User: The target is a gamma-glutamylcyclotransferase family protein from Desulfolutivibrio sulfodismutans.

Target sequence: MTGDGEAPTLIFVYGTLRRGFCNHHLVRRAGFLGRGETVERLVMHVAGQIPFVHAAEAAYPIVGEVYAVDAATLAALDRLEDHPHWYVRTLATIRMEDGRDLAAQIYLCRRPEGRRAPGGDYAGLPGIL

Starting minibinder: MLKELEELREELKKVVEQSGGDEFYKRLLKRYEEALEEHIKSGSKKLSPEFQRLVRRVRNFVNNFRFLLKRQQ

Modelled complex:
């Protein structure tokens, strides 16, 4: 029995949870579905070295990865985020590199902080690498 | 518990220095120190839910900074 009938949640990660970043261990055992980008245009701000994606500006696609996570992993991700009780996971369409469109949850910041990033790929931003 | 909280304060101070005094980390340090002082003055052994969340947040941000700093070496 896998999770007593609960379906996994598809989560799109764009920052420290991505492969090669410090929090990736939280999704290491999750099903990796691939790399993609949001069909919706959003904006990323960076404070310190922490990315914050927000829907207030339709700037560019956000680049990231999609994972199928179980309930325990989802709870750990919610704890990692600053506002697990008021944080609204938002459904977004992700264009995968293989051409499929997947519906996945993305963690959007309610009040982004920091400098507006010139693009939506956290790994490619100045000061991140 | 208090020892770990003090160690985290020192770690965050190092992040402020190593970031060249980045305003985000400086504000985070100020907020953390204020919350730590309030906790100590309360005399409680248990961290408030709000302070627990702040501790987790600070630890995550410190760990991320260190991770990225190591990658640049």
């Amino acid at each position: 029995m896998t999770g007593d009938g609960e379906a996994p949640t598809l989560i799109f990660v764009y920052g420290t949870l991505r492969r090669g970043f410090c929090n990736h261990h939280l999704v290491r055992r999750a099903g990796f579905l691939g790399r993609g980008e949001t069909v919706e245009r959003l904006v990323m701000h960076v404070a310190g070295q922490i990315p914050f994606v927000h829907a207030a500006e339709a700037a560019y696609p956000i680049v990231g990865e999609v994972y199928a996570v179980d309930a325990a992993t989802l709870a750990a991700l919610d704890r990692l985020e600053d506002h697990p009780h008021w944080y609204v996971r938002t459904l977004a369409t992700i264009r995968m590199e293989d051409g499929r469109d997947l519906a996945a949850q993305i963690y959007l910041c309610r009040r982004p902080e920091g400098r507006r990033a010139p693009g939506g790929d956290y790994a490619g931003l100045p000061g991140i690498l | 518990m208090l020892k770990e909280l003090e160690e985290l304060r020192e770690e965050l101070k190092k992040v402020v220095e190593q970031s060249g005094g980045d305003e985000f980390y400086k504000r985070l340090l100020k907020r953390y120190e204020e919350a730590l002082e309030e906790h100590i003055k309360s005399g409680s052994k248990k961290l408030s839910p709000e302070f627990q969340r702040l501790v987790r947040r600070v630890r995550n941000f410190v760990n991320n900074f260190r991770f990225l700093l190591k990658r640049q070496q």

Model: Every structure and outcome here comes from computational prediction, and none from an experiment.

User: The first variant changes binder Phe61 to Tyr and Leu68 to Trp. Phe61 rests against target Ile50, and Leu68 against target Phe21 and Gln49. What happens?

Model: Predicted affinity increases, and this becomes the baseline. Tyr61 keeps the Ile50 contact and hydrogen-bonds to target Trp86. Trp68 lies against target Gln49 and Ile128, hydrogen-bonding to Gln49 and the backbone of Gly127 and Ile128. Both new rings carry a hydrogen-bond donor, which may outweigh the loss of binder Asn64's bond to the target backbone.

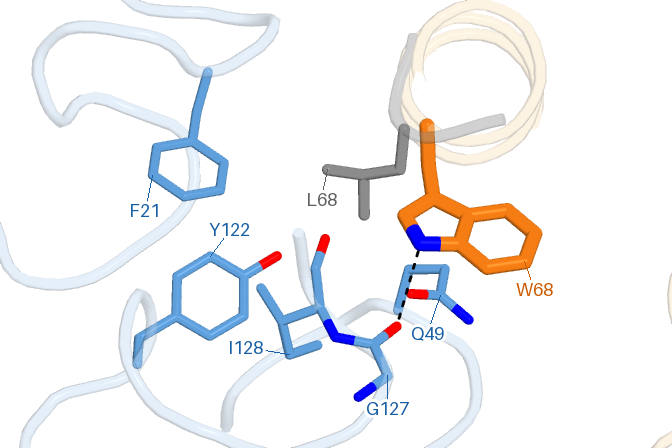
Leu68 to Trp, with the old side chain gray, the new one orange, and target Phe21, Gln49, Tyr122, Gly127 and Ile128 blue. The close-ups each come from a single predicted structure, whose polar contacts are dashed; a bond that most other predictions lack is treated as absent in the text.

User: What about binder Phe24 to His and Tyr25 to Phe, in helix 2? Phe24 touches target Ala47, Phe52 and Glu113, while Tyr25 meets Gly48 and hydrogen-bonds to the Gln49 backbone.

Model: The pair is predicted to weaken binding greatly. His24 hydrogen-bonds to target Glu113 but leaves Phe52, and Phe25 lacks the hydroxyl for the backbone bond. Binder Arg27 also loses its salt bridge to Glu113. Either edit could be responsible.

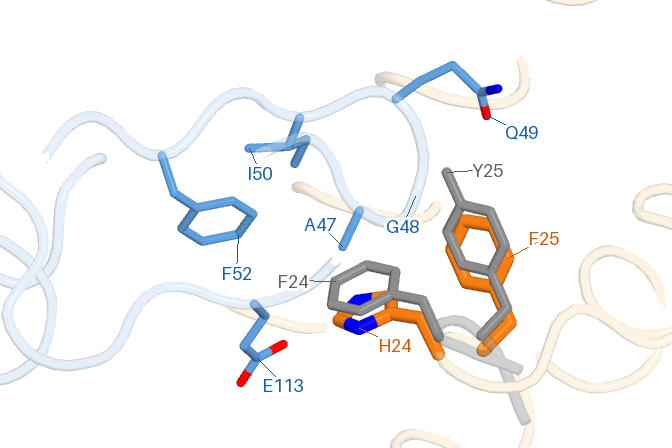
Phe24 to His and Tyr25 to Phe, with target Ala47, Gly48, Gln49, Phe52 and Glu113.

User: In binder helix 3, Asn63 grazes target Cys22, and Asn64 sits against Cys22 and Ile50. How do Asn63 to Asp and Asn64 to Tyr fare?

Model: Predicted affinity decreases sharply. Asp63 has no lasting contact. Tyr64 additionally reaches target Thr16 and hydrogen-bonds to Asn23, but binder Asn60 loses its own bond to Asn23. The large ring may make its contacts at its neighbors' expense.

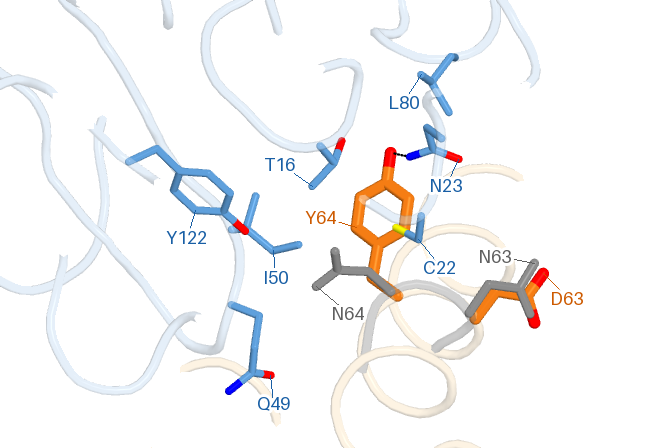
Asn63 to Asp and Asn64 to Tyr, with target Thr16, Cys22, Asn23 and Ile50.

User: And binder Leu28 to Ile in helix 2, with Val55 to Thr in helix 3? Neither original residue consistently touches the target.

Model: These edits are predicted to strengthen binding, and both carry forward. The new residues also stay off the target. Binder Asn64 gains contact with target Thr16, and binder Tyr61 loses its bond to Trp86, but these shifts don't explain the gain.

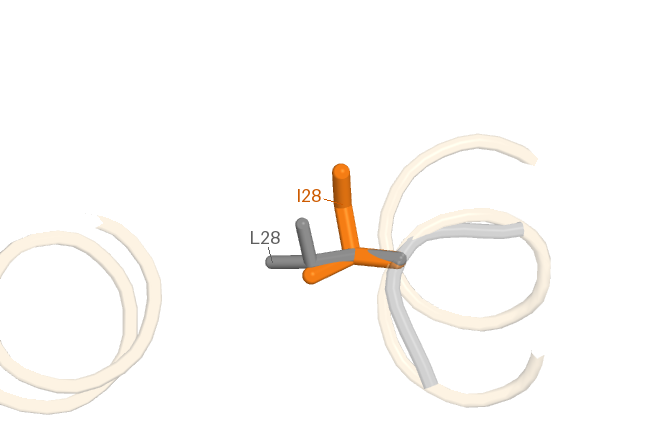
Leu28 to Ile, with no target residue near enough to draw.

User: Suppose binder Asn64 to Tyr comes with Phe67 to Asp. Asn64 now touches target Thr16, Cys22 and Ile50, and Phe67 covers Gly20, Phe21 and Cys22.

Model: There is a large decrease in predicted affinity. Tyr64 hydrogen-bonds to target Thr16 and Asn23, and binder Asn60 again loses its bond. Asp67 retains only Cys22, while binder Arg71 releases the target's Gly20 backbone. A carboxylate is probably a poor cover for this largely nonpolar loop, though Tyr64 is also suspect.

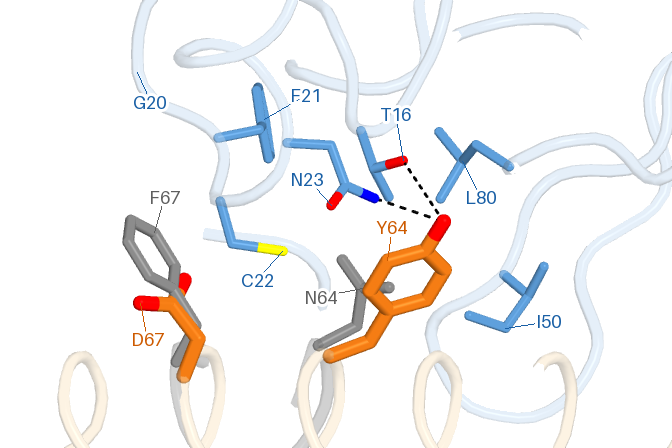
Asn64 to Tyr and Phe67 to Asp, with target Thr16, Gly20, Phe21, Cys22 and Asn23.

User: From those same contacts, what does binder Asn64 to Val do, together with Arg66 to Phe? Arg66 has no stable target partner.

Model: Predicted affinity increases, making this the baseline. Val64 nestles among target Thr16, Cys22, Gln49 and Ile50, and binder Tyr25 gains a hydrogen bond to Gln49. A compact nonpolar side chain plausibly suits this patch. Phe66 stays clear of the target, although an indirect contribution is possible.

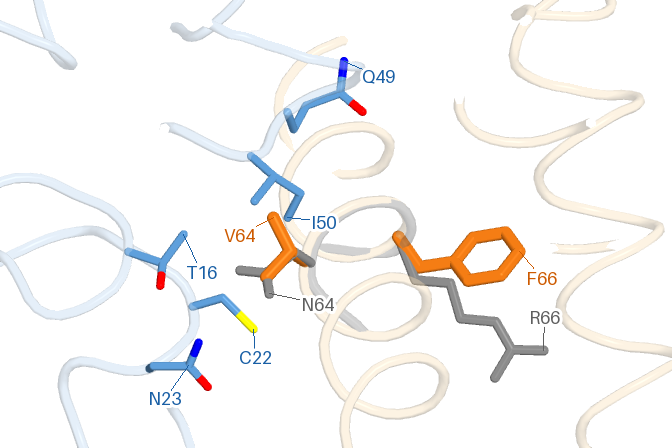
Asn64 to Val and Arg66 to Phe, with target Thr16, Cys22, Gln49 and Ile50.

User: Next are binder Phe24 to Lys and Arg57 to Tyr. Phe24 still meets target Ala47, Phe52 and Glu113, while Arg57 forms a salt bridge with Asp82 and leans on Trp86.

Model: Binding is predicted to weaken drastically. The variant cannot be placed reliably on the target, so its contacts are unknown. Removing a nonpolar ring and a charge pair together may loosen both contacting helices.

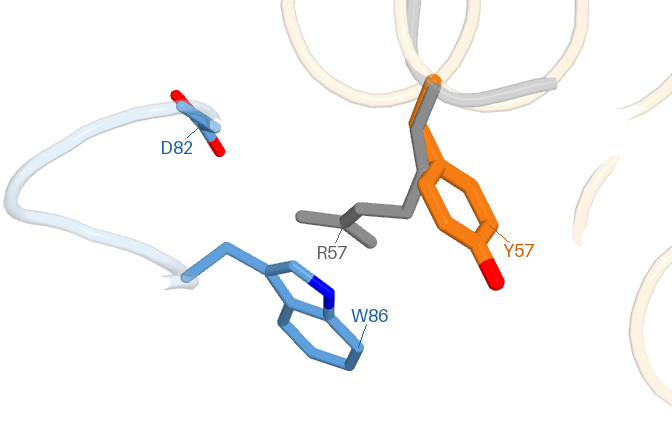
Arg57 to Tyr, overlaid on the baseline's pose, with target Asp82 and Trp86.

User: How about binder Arg57 to Leu and Phe67 to Ile, replacing the partners of target Asp82 and of the Gly20 to Cys22 loop?

Model: Predicted affinity decreases steeply. Leu57 touches target Trp86 but cannot form the salt bridge, and Ile67 reaches only Cys22. Nonpolar character alone apparently cannot replace both a charge and a broad ring.

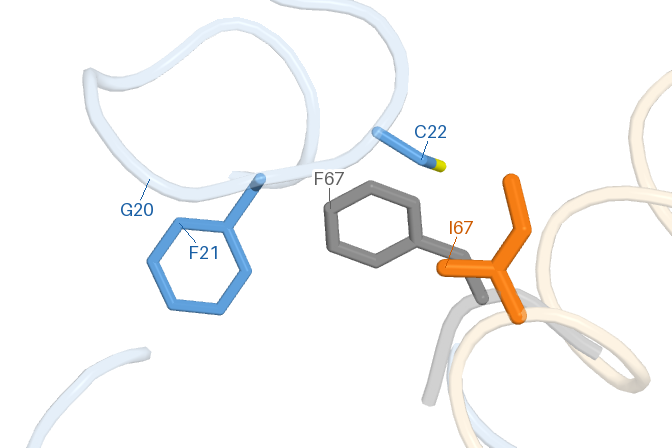
Phe67 to Ile, with target Gly20, Phe21 and Cys22.

User: What of binder Arg57 to Ile and Tyr61 to Met? Arg57 engages target Asp82 and Trp86, and Tyr61 touches Ile50.

Model: This variant is predicted to weaken binding. Ile57 stays against target Asp82 and Trp86, and Met61 contacts Ile50 and Trp86. With the packing preserved, the missing salt bridge is a likely cost, though losing the ring may matter too.

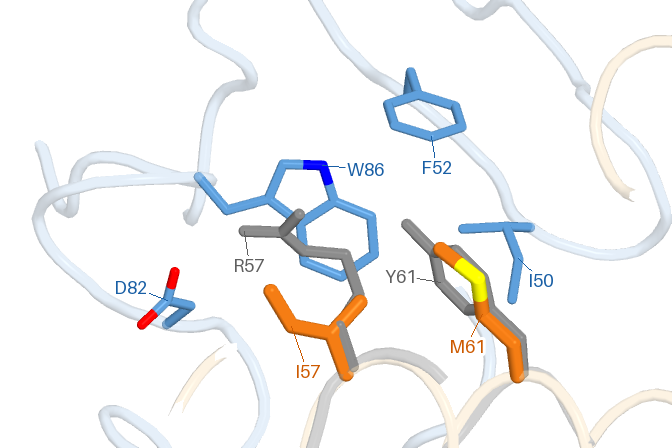
Arg57 to Ile and Tyr61 to Met, with target Ile50, Phe52, Asp82 and Trp86.

User: Consider binder Phe24 to Ile and Arg53 to Tyr. Phe24 spans target Ala47, Phe52 and Glu113, and Arg53 touches His85 and pairs with Asp82.

Model: Predicted affinity decreases greatly. Ile24 keeps only target Ala47, and Tyr53 trades the salt bridge for a hydrogen bond to His85. Other charge pairs reshuffle, with binder Arg57 switching from target Asp82 to Glu113, which suggests that the binder sits differently.

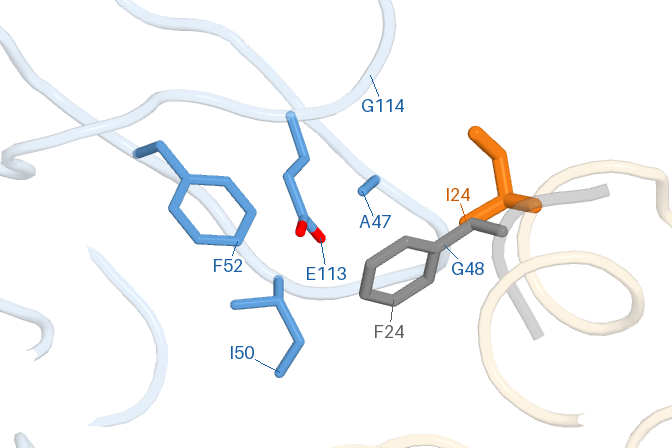
Phe24 to Ile, with target Ala47, Phe52 and Glu113.

User: What follows from binder Phe24 to Met and Arg57 to Asn, where the old residues face target Phe52 and Asp82 respectively?

Model: Much weaker binding is predicted, and no dependable arrangement of the complex emerges. Methionine lacks the flat ring and asparagine the reach and charge, so both sites may suffer.

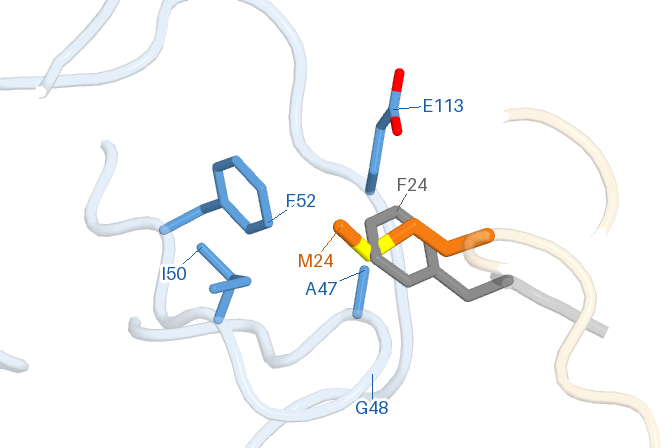
Phe24 to Met, with target Ala47, Phe52 and Glu113.

User: And binder Arg53 to Lys with Gln72 to His? Arg53 contacts target Asp82 and His85, and Gln72 hydrogen-bonds to the Leu129 backbone.

Model: Predicted affinity decreases. Lys53 touches target Asp82 without a salt bridge and leaves His85, and binder Arg57 loses its bridge too. His72 meets target Leu129 without the hydrogen bond. Arginine's broad charged tip may matter here, though the two effects can't be separated.

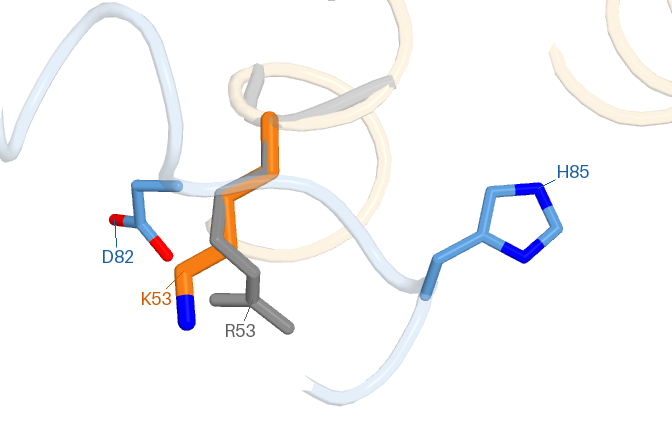
Arg53 to Lys, with target Asp82 and His85.

User: What about binder Gln18 to Glu and Trp68 to Leu? Gln18, in helix 1, is off the interface, while Trp68 engages target Gln49, Gly127 and Ile128.

Model: Together they are predicted to weaken binding. Glu18 makes no lasting contact, and Leu68 returns to target Phe21 and Gln49. The lost backbone bonds to Gly127 and Ile128 are the likelier cause.

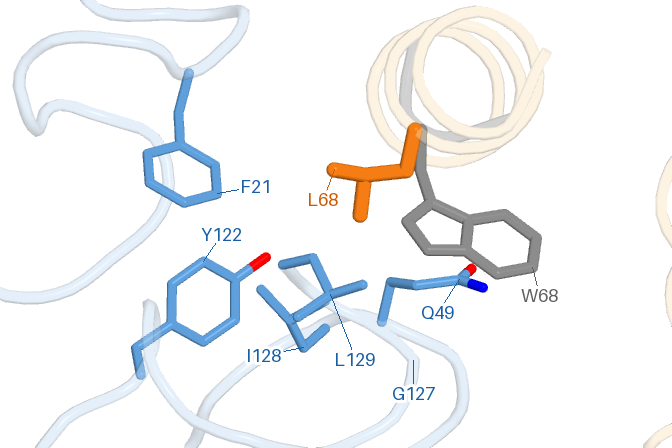
Trp68 to Leu, with target Phe21, Gln49, Gly127 and Ile128.

User: Binder Asp22, in a loop, brushes target Gly48, and binder Asn60 hydrogen-bonds to Asn23 and touches Leu80. How do Asp22 to His and Asn60 to Gly do?

Model: They bring a large decrease in predicted affinity. His22 reaches target Leu129, but Gly60 loses both contacts, and binder Trp68 loses its bond to Ile128. Glycine may also destabilize helix 3.

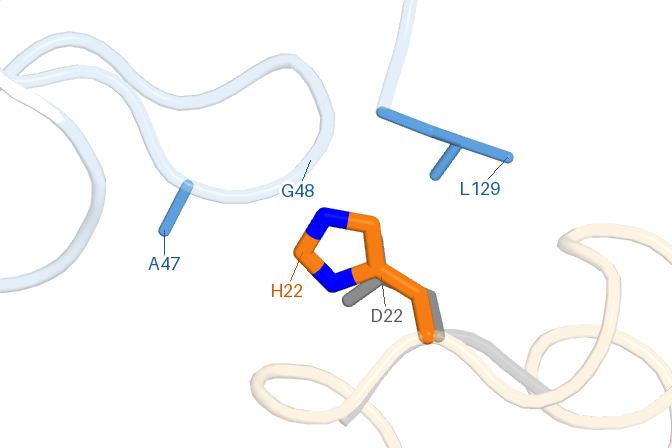
Asp22 to His, with target Ala47, Gly48 and Leu129.

User: Take binder Phe24 to Asp and Arg71 to Ile. Phe24 lies on target Ala47, Phe52 and Glu113, and Arg71 hydrogen-bonds to the Gly20 backbone. What changes?

Model: Binding is predicted to weaken. Asp24 keeps target Ala47 and bonds to the Gly48 backbone but leaves Phe52 and Glu113, while Ile71 loses touch with the target. A new salt bridge from binder Arg56 to target Asp82 may offset part of the cost.

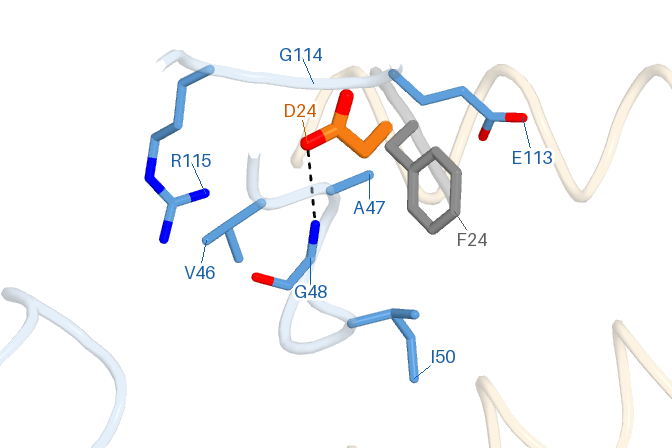
Phe24 to Asp, with target Ala47, Gly48 and Glu113.

User: How about binder Asp22 to Pro and Phe65 to Trp? The originals only skim target Gly48 and Gln49, respectively.

Model: Predicted affinity decreases. Pro22 has no stable contact, and Trp65 still only grazes target Gln49. Binder Tyr25 exchanges its bonds to Gln49 for one to the Gly48 backbone, while binder Trp68 gains a bond to Gln49. Proline may shift the start of helix 2, but these mixed changes give no clear explanation.

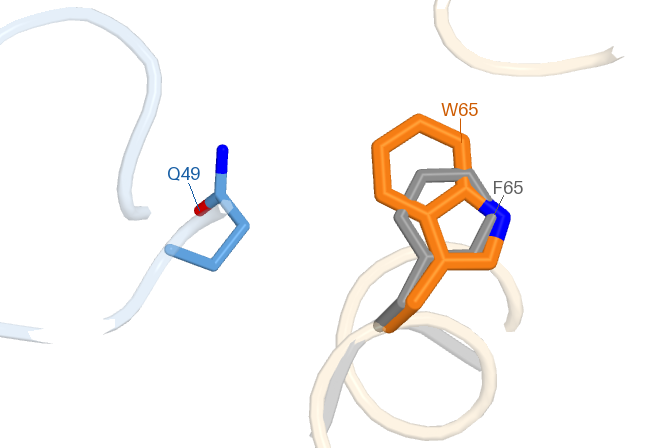
Phe65 to Trp, with target Gln49.

User: What do binder Val64 to Asn and Trp68 to Phe do? Val64 touches target Thr16, Cys22, Gln49 and Ile50, and Trp68 bonds to the backbone of Gly127 and Ile128.

Model: They are predicted to weaken binding severely. Asn64 bonds to the target's Gln49 backbone but leaves Thr16. Phe68 touches target Gln49, Ile128 and Leu129, yet its ring has no hydrogen-bond donor. Binder Tyr25 also loses a bond to Gln49. Both edits plausibly contribute.

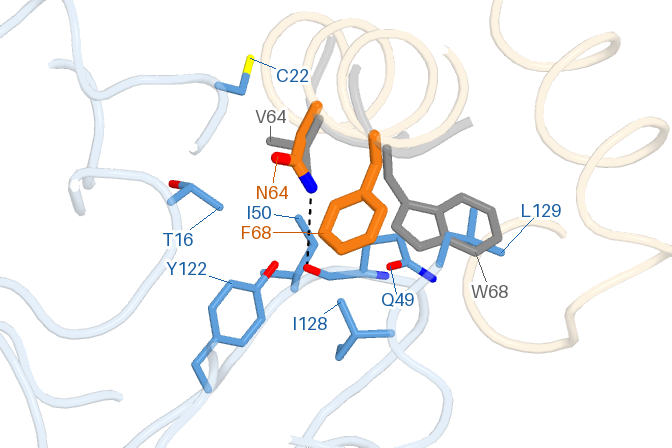
Val64 to Asn and Trp68 to Phe, with target Thr16, Cys22, Gln49, Ile50, Ile128 and Leu129.

User: Which design is best overall?

Model: It carries Leu28 to Ile, Val55 to Thr, Phe61 to Tyr, Asn64 to Val, Arg66 to Phe and Leu68 to Trp. Its predicted affinity is far above the starting design's, and its interface is modelled with confidence.

Final sequence: MLKELEELREELKKVVEQSGGDEFYKRILKRYEEALEEHIKSGSKKLSPEFQRLTRRVRNYVNVFFFWLKRQQ

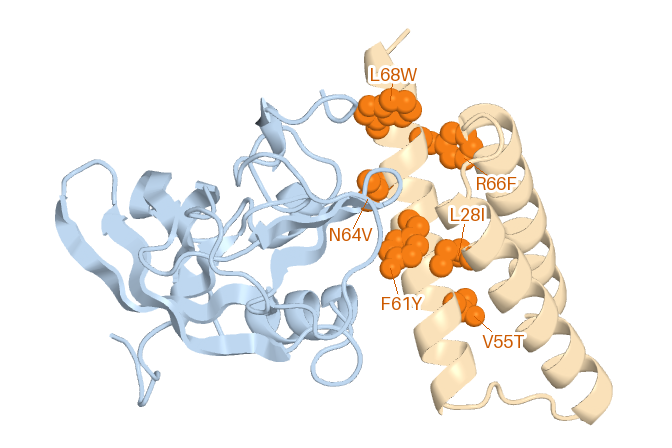
The whole final complex, with the target pale blue, the binder pale orange and side chains that differ from the start as orange spheres.

User: What does this target want from a binder?

Model: Because the edits come in pairs, individual preferences are inferences. Along binder helix 3, the predictions favor arginines at 53 and 57 beside target Asp82, Asn60 bonding to target Asn23, and an aromatic residue at 61 against target Ile50. They also favor a compact nonpolar residue at 64, Phe67 across the target's Gly20 to Cys22 loop, and Trp68 bonding to the target's tail, with binder Arg71 and Gln72 adding backbone hydrogen bonds. On helix 2, they favor Phe24 against target Ala47 and Phe52, Tyr25 bonding to target Gln49, and Arg27 paired with target Glu113.

The predictions argue against replacing Phe24, Phe67 or the arginines at 53 and 57, shrinking Trp68, and placing tyrosine at 64 or glycine at 60. A new hydrogen bond often fails to raise predicted affinity when existing packing or salt bridges are lost along the way.